Client: My target is a DUF3168 domain-containing protein from Cohaesibacter: MALDTAKAQEALVIKLTDAAICDGRVYDFLPESSSSQKGAVGQVYPFCVLDDLRIEEDDVGRAQRDLLYQVVQVWTKAGGKAEAQQISDAIKALLHRLTLAVSDGQSLRIVWENTQVFNDADGRAYRGAMRFRIHHEEDC

The starting binder is an antibody Fv, numbered sequentially along each chain: VH: EVQLQQSGAELVKPGASVKLSCKASGYTFTDYVMHWVKQRPGRGLEWIGRITPIIDMPKYNEKFKSKATLTVDKPSSTAYMQLSSLTSEDSAVYYCARLLVSPRSKDFYWGQGTTLTVSS VL: QAVVTQESALTTSPGETVTLTCRSSTGGESVLPEANWVQEKPDHLFTGLIGGASYRFPGVPARFSGSLIGNKAALTITGAQTEDEAIYFCALIEGTVWVFGGGTKLTVL

Here is the predicted structure of the unmutated complex.
């Protein structure tokens, strides 16, 4: 059975929000406060953004399996790289090797791949980018 | 069912320190942040701070940074608050709480409170 | 420093509609933080009522509703009952800091 990607991201958002990752500021879009396309003026830091899911279909047998790639971004300011790394470590601890329930008896097996921490282009913010590989599993 | 069981009442002298505890049960302790709140009669509620148990990371109300120290013990699912250099102004009821606002987290949970009396 | 201001006391009667308000004293005046409402009954019995300004927690009677009115958060009790006599706290979240109001004592005669 094919995975509903909206439900998969909702489950991820709930998991991170319940743990107060970035004080619950977890989004599936980059916040914008005006018609300008820049990061939100007045945006409260830190915050966490889930990038678009990438889906690969794994056609190997009796159960359909979807491979998903999820990038999770963490944005910090005053806390610097140290805060971005700490929040990334917390997200990893929550998600690595987790089997996360999704609606309708489906589940996600989540594996952390890497974390990179950058200065952002304007030099006043820091960003942790985390990459996860996700296998969709259906309960037998 | 979610329970936050706090330690018993304390009677202490000015200048001393005390460590209050909050044992969580009925849920995965590291999945949720723990808050601490002070209540004095006629003074309402004051937020002391919170701790993110998965990474043992506290954040404090500035008013309480030099007064309170928040820690956790993950194996026992217990949060702690140490209050130092006690004065009569520290006499209050102290609560641990899960103060989540997410609709999917269902509930708002408070501990029963610990009464601290600082008396010379 | 933010100060959250609530009415100190209000009196109503069974069946009446009463509205409690909550505002921040900071400049800017936008009620951007999501307001939370908590009820305290005797013996430190705390019940969460409203989160996210308007979300009613499960099990909370429908007569309780939350809203944002201008730069204030509001808790409305439509058809107050004698059991609603309690102290009501508003909490605003500013950044990573929670700020509680002084509480409103609601008397239902």
């Amino acid at each position: 059975m094919a995975l509903d990607t909206a439900k998969a991201q909702e489950a991820l958002v709930i998991k991170l929000t319940d743990a107060a990752i970035c004080d619950g500021r977890v989004y599936d879009f980059l916040p914008e406060s005006s018609s300008s396309q820049k990061g939100a003026v007045g945006q409260v830091y830190p915050f966490c953004v889930l990038d678009d899911l990438r889906i690969e279909e794994d056609d190997v047998g009796r159960a359909q399996r979807d491979l998903l790639y999820q990038v999770v971004q963490v944005w910090t300011k005053a806390g610097g790289k140290a805060e971005a790394q700490q929040i990334s470590d917390a997200i990893k601890a929550l998600l690595h090797r987790l089997t996360l329930a999704v609606s309708d008896g489906q589940s996600l097996r989540i594996v952390w791949e890497n974390t990179q921490v950058f200065n952002d282009a304007d030099g006043r913010a820091y960003r942790g980018a985390m990459r996860f590989r996700i296998h969709h599993e259906e309960d037998c | 069912e979610v329970q936050l069981q706090q330690s018993g009442a304390e009677l202490v002298k000015p200048g001393a320190s005390v460590k209050l505890s909050c044992k969580a049960s009925g849920y995965t302790f590291t999945d949720y942040v723990m808050h601490w709140v002070k209540q004095r009669p006629g003074r309402g509620l004051e937020w002391i701070g919170r701790i993110t148990p998965i990474i043992d990371m506290p954040k404090y109300n500035e008013k309480f940074k030099s007064k309170a120290t928040l820690t956790v013990d993950k194996p026992s699912s217990t949060a702690y608050m140490q209050l130092s250099s006690l004065t009569s102004e520290d006499s209050a009821v102290y609560y641990c709480a899960r103060l989540l606002v997410s609709p999917r987290s269902k509930d708002f949970y408070w501990g029963q409170g610990t009464t601290l009396t600082v008396s010379s | 420093q933010a100060v959250v201001t609530q009415e100190s006391a209000l009196t109503t009667s069974p069946g009446e509609t009463v509205t409690l308000t909550c505002r921040s004293s900071t400049g800017g005046e936008s009620v951007l933080p999501e307001a939370n409402w908590v009820q305290e009954k005797p013996d430190h019995l705390f019940t969460g009522l409203i989160g996210g300004a308007s979300y009613r927690f499960p099990g909370v009677p429908a007569r309780f509703s939350g809203s944002l009115i201008g730069n204030k958060a509001a808790l409305t009790i439509t058809g107050a009952q004698t059991e609603d006599e309690a102290i009501y706290f508003c909490a605003l979240i500013e950044g990573t800091v929670w700020v509680f109001g002084g509480g409103t004592k609601l008397t239902v005669l």

Where do they meet?

Consultant: At two helical stretches of the target, around Asp18 and Ala90, and a loop that includes Ala20 and Asp23. VH Asp31, Arg50 and Lys59 form salt bridges with target Lys15, Asp23 and Glu83, respectively, while VL Thr96 rests against target Asp23. All structures and outcomes here come from computation, not experiment.

Client: The first step is VH Arg104Thr in CDR-H3, where the arginine lies against target Ile14. Is predicted binding better, or not?

Consultant: It's predicted to be far worse, so arginine stays. The variant has no reliable pose. Threonine may lack the reach or charge needed here.

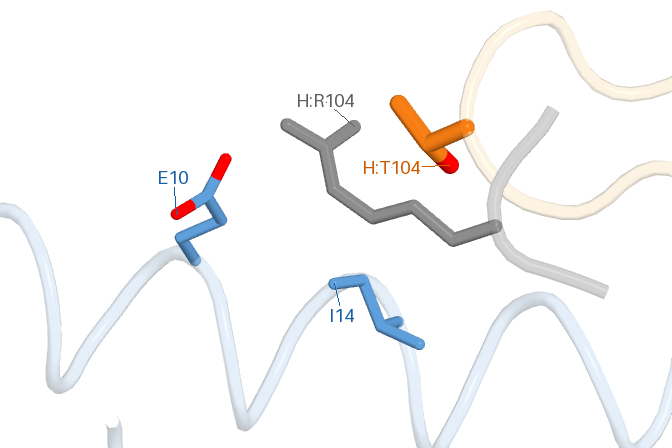
VH Arg104Thr laid onto the earlier pose, with the old side chain gray, the new one orange, and target Glu10 and Ile14 blue. Throughout, dashed lines are the polar contacts of just the one model drawn; the text goes by what most predictions agree on, which may be fewer bonds.

Client: VH Thr52Ser changes a CDR-H2 residue that only grazes target Ala19. Which binds more strongly, the variant or the best design so far?

Consultant: The variant is predicted to be stronger and is carried forward. Serine hydrogen-bonds to the backbone of target Ala19, although VL Thr96 loses its packing against target Asp23. Dropping the methyl group probably lets the hydroxyl settle closer to the backbone.

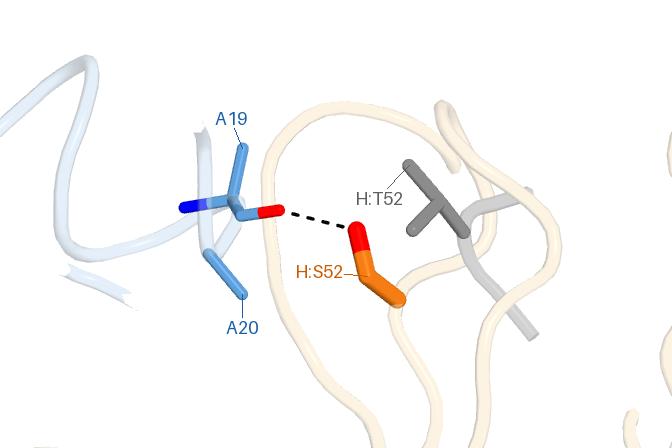
VH Thr52Ser beside target Ala19 and Ala20.

Client: VH Arg104Ile replaces the arginine touching target Ile14 with a hydrophobic residue. Does the binder attach better than before?

Consultant: No, it's expected to attach far less well, and the mutation is dropped. No dependable pose emerges. Isoleucine, like threonine, is shorter, uncharged and branched near the backbone, so hydrophobicity alone seems no substitute for arginine.

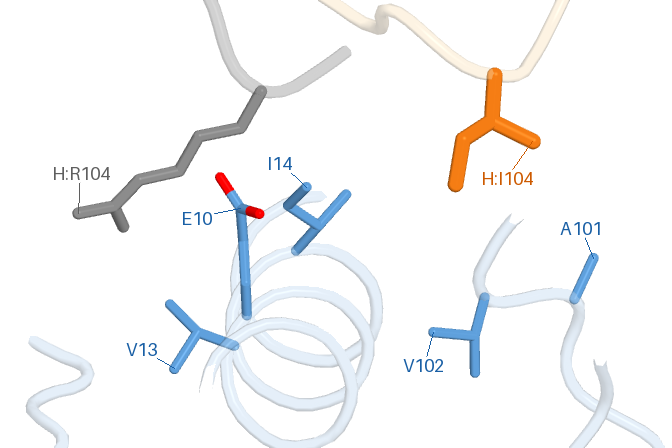
VH Arg104Ile laid onto the earlier pose, near target Glu10, Val13 and Ile14.

Client: In CDR-H2, VH Ile54 currently sits against target Ala90 and Leu94. Which direction does binding move with Ile54Phe?

Consultant: Sharply downward in the prediction, so isoleucine remains. The variant can't be placed with confidence. A rigid aromatic ring may be too bulky for this patch of helix.

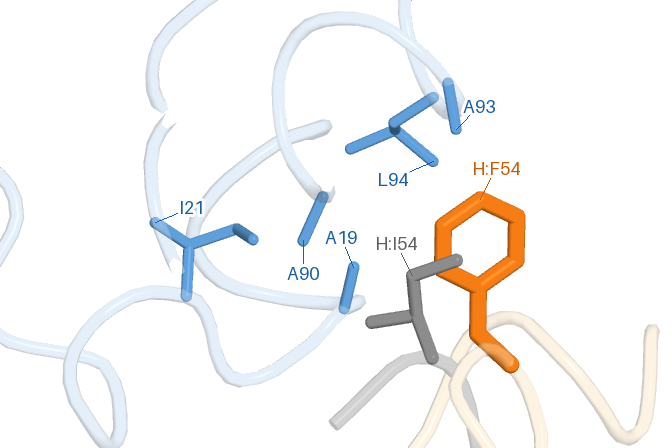
VH Ile54Phe with target Ala90, Ala93 and Leu94.

Client: VH Leu100, in CDR-H3, has no consistent contact with the target. After Leu100Lys, how well does this binder bind?

Consultant: Probably less well than before, by the prediction, so leucine is kept. Lysine does form a salt bridge with target Asp18. That may not repay the cost of stripping water from the charges, or of losing whatever support leucine gives the loop.

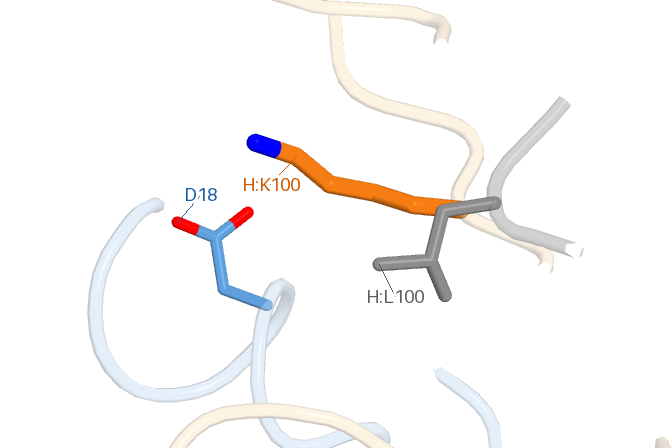
VH Leu100Lys near target Asp18, with the old binder laid onto the new pose.

Client: VH Ile54Thr alters the side chain that meets target Ala90 and Leu94. Is binding better, or not?

Consultant: Not better; it's computed to be much worse and is set aside. There's no trustworthy pose to inspect. Threonine keeps the branching but is smaller and more polar, which likely suits these nonpolar neighbours poorly.

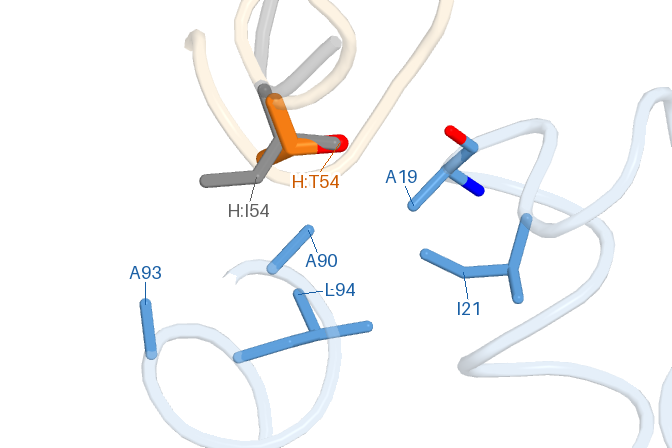
VH Ile54Thr with target Ala90, Ala93 and Leu94.

Client: VH Val101Leu lengthens a CDR-H3 residue with no stable target contact. How does it rank against the best design so far?

Consultant: The variant appears stronger in the model and becomes the best design so far. Leucine now touches target Ala20. Its extra carbon plausibly spans a gap that valine can't.

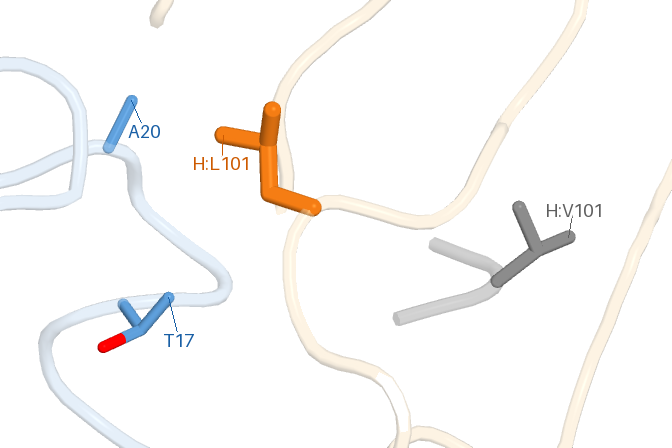
VH Val101Leu near target Thr17 and Ala20, with the old binder laid onto the new pose.

Client: In CDR-H1, VH Tyr32 leans on target Asp18. Does the binder attach better after Tyr32Asp?

Consultant: No, predicted attachment is far weaker, so tyrosine stays. The pose is uncertain, but the mutation removes a broad ring and would put a negative charge beside the target's aspartate. Either could be responsible.

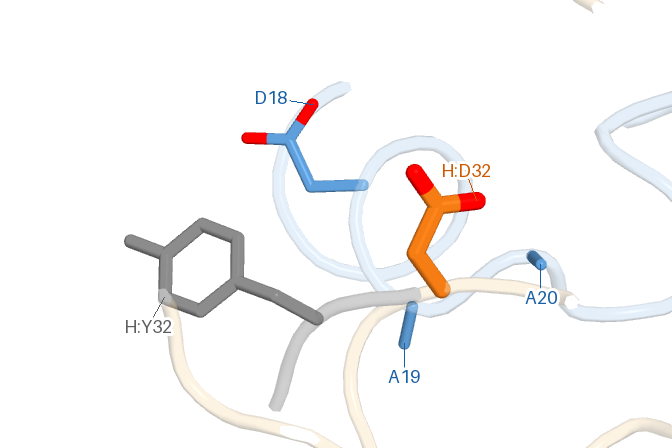
VH Tyr32Asp with target Asp18, Ala19 and Ala20.

Client: VH Arg50, in CDR-H2, makes a salt bridge with target Asp23. Which way does binding move with Arg50Val?

Consultant: Downward, as modelled, and arginine is retained. Valine makes no lasting target contact. VH Val33 also loses a backbone hydrogen bond with target Asp18, and VH Ile54 loses touch with target Ala90. This suggests the salt bridge helps seat other parts of the interface.

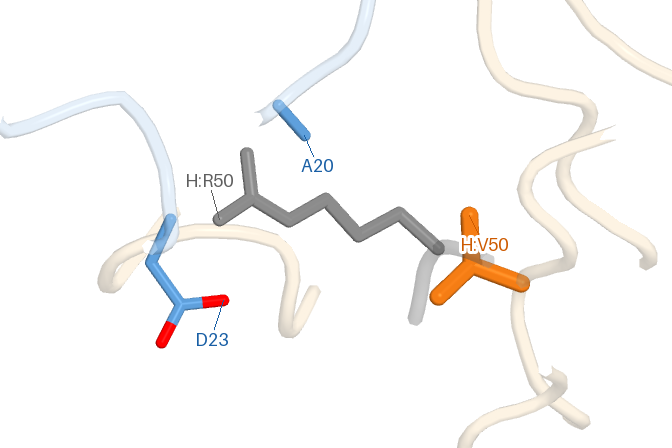
VH Arg50Val with target Ala20 and Asp23.

Client: VH Ile54Leu swaps the residue against target Ala90 and Leu94 for its isomer. How well does that bind?

Consultant: Probably far less well, according to the prediction, so it isn't kept. No convincing pose is found. Leucine matches isoleucine in size and hydrophobic character but branches further out. Alongside phenylalanine and threonine, it points to a need for isoleucine's particular nonpolar shape.

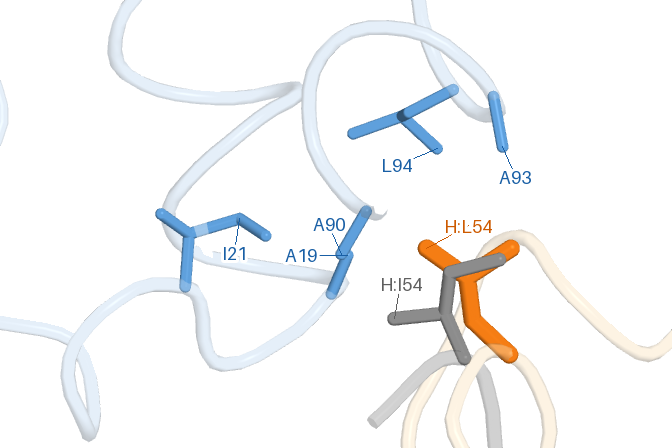
VH Ile54Leu with target Ala90, Ala93 and Leu94.

Client: VH Ser52 hydrogen-bonds to the backbone of target Ala19. Is binding better after Ser52Ile, or not?

Consultant: It's predicted to be far worse, and serine stays. Isoleucine presses against target Ala20, but the hydrogen bond is gone. Nonpolar bulk seems a poor trade for a hydroxyl so near the target's backbone.

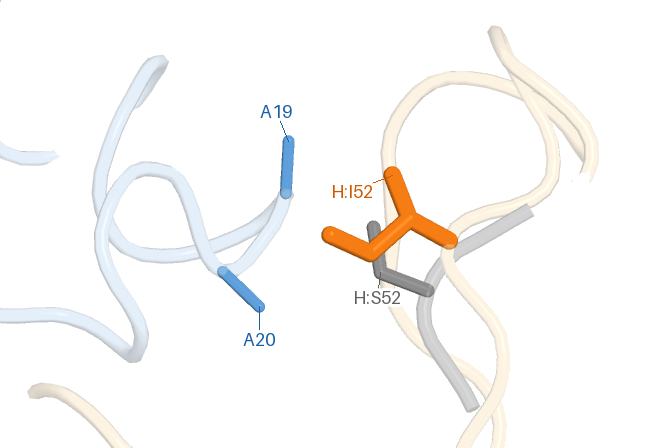
VH Ser52Ile beside target Ala19 and Ala20.

Client: VH Ser52Gly removes the side chain bonding to target Ala19. Which binds more strongly, this or the best design so far?

Consultant: The best design so far, by a wide predicted margin, so it stands. The glycine variant has no well-defined pose. Smallness alone apparently isn't enough: the hydroxyl likely matters, and glycine may also loosen the loop.

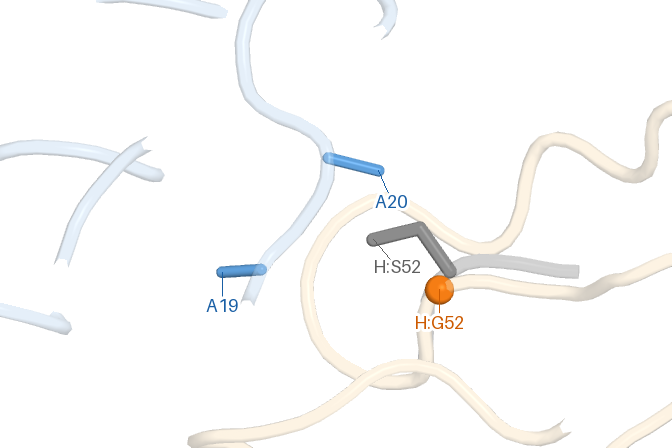
VH Ser52Gly beside target Ala19 and Ala20.

Client: VH Ile55, in CDR-H2, rests on target Ala90. Does the binder attach better after Ile55Leu?

Consultant: Yes, it's expected to attach better, and the mutation is carried forward. Leucine keeps the contact with target Ala90 and also reaches target Ile21. Moving the branch outward probably lets it span nonpolar surface on both helix and loop.

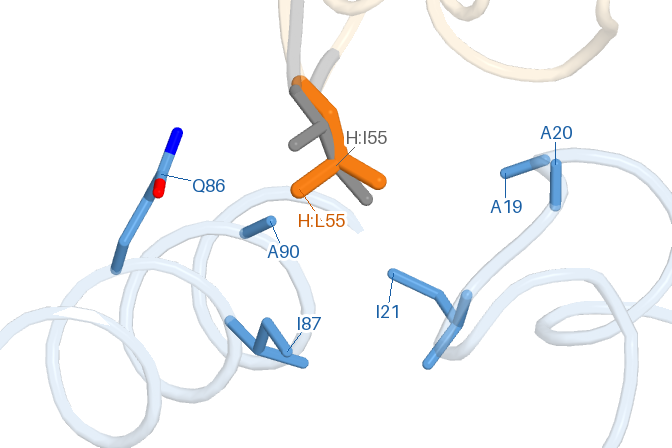
VH Ile55Leu among target Ile21, Gln86, Ile87 and Ala90.

Client: In CDR-H1, VH Val33 touches target Ala19 and Ala20 and makes a backbone-to-backbone hydrogen bond with target Asp18. Which direction does binding move with Val33Ala?

Consultant: Upward in the prediction, so alanine is adopted. It keeps the hydrogen bond but gives up the packing. Meanwhile, VH Arg50 gains a hydrogen bond to the backbone of target Asp23, and VH Leu55 gains contacts with target Gln86 and Ile87. The smaller side chain may let CDR-H2 settle closer.

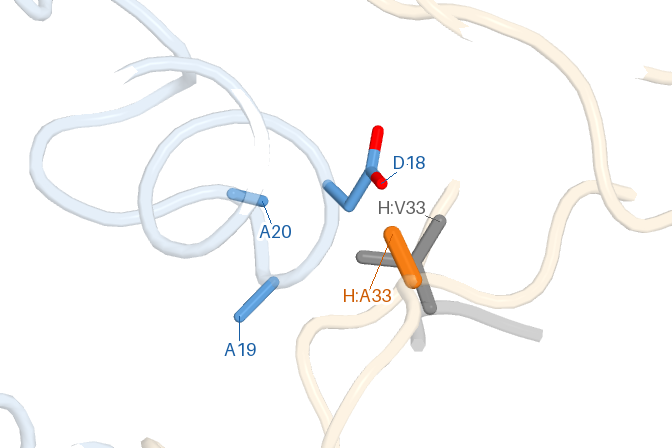
VH Val33Ala with target Asp18, Ala19 and Ala20.

Client: Which design is best overall?

Consultant: The one carrying VH Val33Ala, Thr52Ser, Ile55Leu and Val101Leu. It's predicted to bind far better than the start, and its interface is modelled with confidence: VH: EVQLQQSGAELVKPGASVKLSCKASGYTFTDYAMHWVKQRPGRGLEWIGRISPILDMPKYNEKFKSKATLTVDKPSSTAYMQLSSLTSEDSAVYYCARLLLSPRSKDFYWGQGTTLTVSS VL: QAVVTQESALTTSPGETVTLTCRSSTGGESVLPEANWVQEKPDHLFTGLIGGASYRFPGVPARFSGSLIGNKAALTITGAQTEDEAIYFCALIEGTVWVFGGGTKLTVL

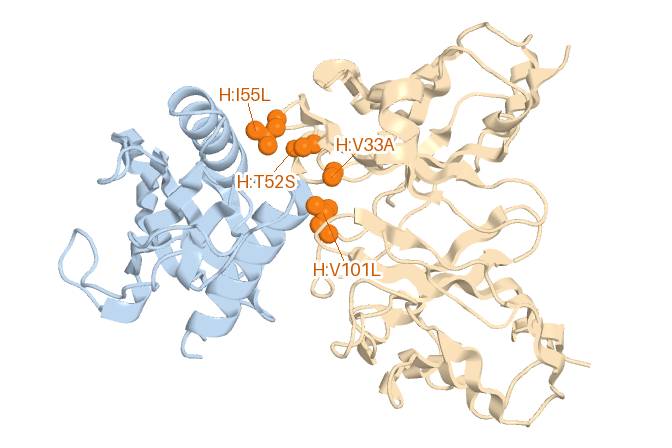
The whole final complex, with the target pale blue, the binder pale orange, and side chains that differ from the start as orange spheres.

Client: So what does this target want from a binder?

Consultant: The predictions favor a close fit along target Asp18 to Ala20. That means a small alanine at VH 33, serine's hydroxyl at VH 52, tyrosine's ring at VH 32, and leucine at VH 101, which ends up against target Thr17 and Ala20. VH Asp31 adds a salt bridge to target Lys15 and a backbone hydrogen bond to target Ala19.

Around target Ala90, they favor specific aliphatic shapes: isoleucine at VH 54 but leucine at VH 55. Target Asp23 takes charged and polar partners, with salt bridges from VH Arg50 and Lys59 and hydrogen bonds from VL Thr96 in the final model, though only Arg50 is tested by mutation.

They argue against threonine or isoleucine in place of VH Arg104, which the final contacts don't explain. They also disfavor aspartate at VH 32, valine at VH 50, lysine at VH 100, losing the hydroxyl at VH 52, and reshaping VH Ile54.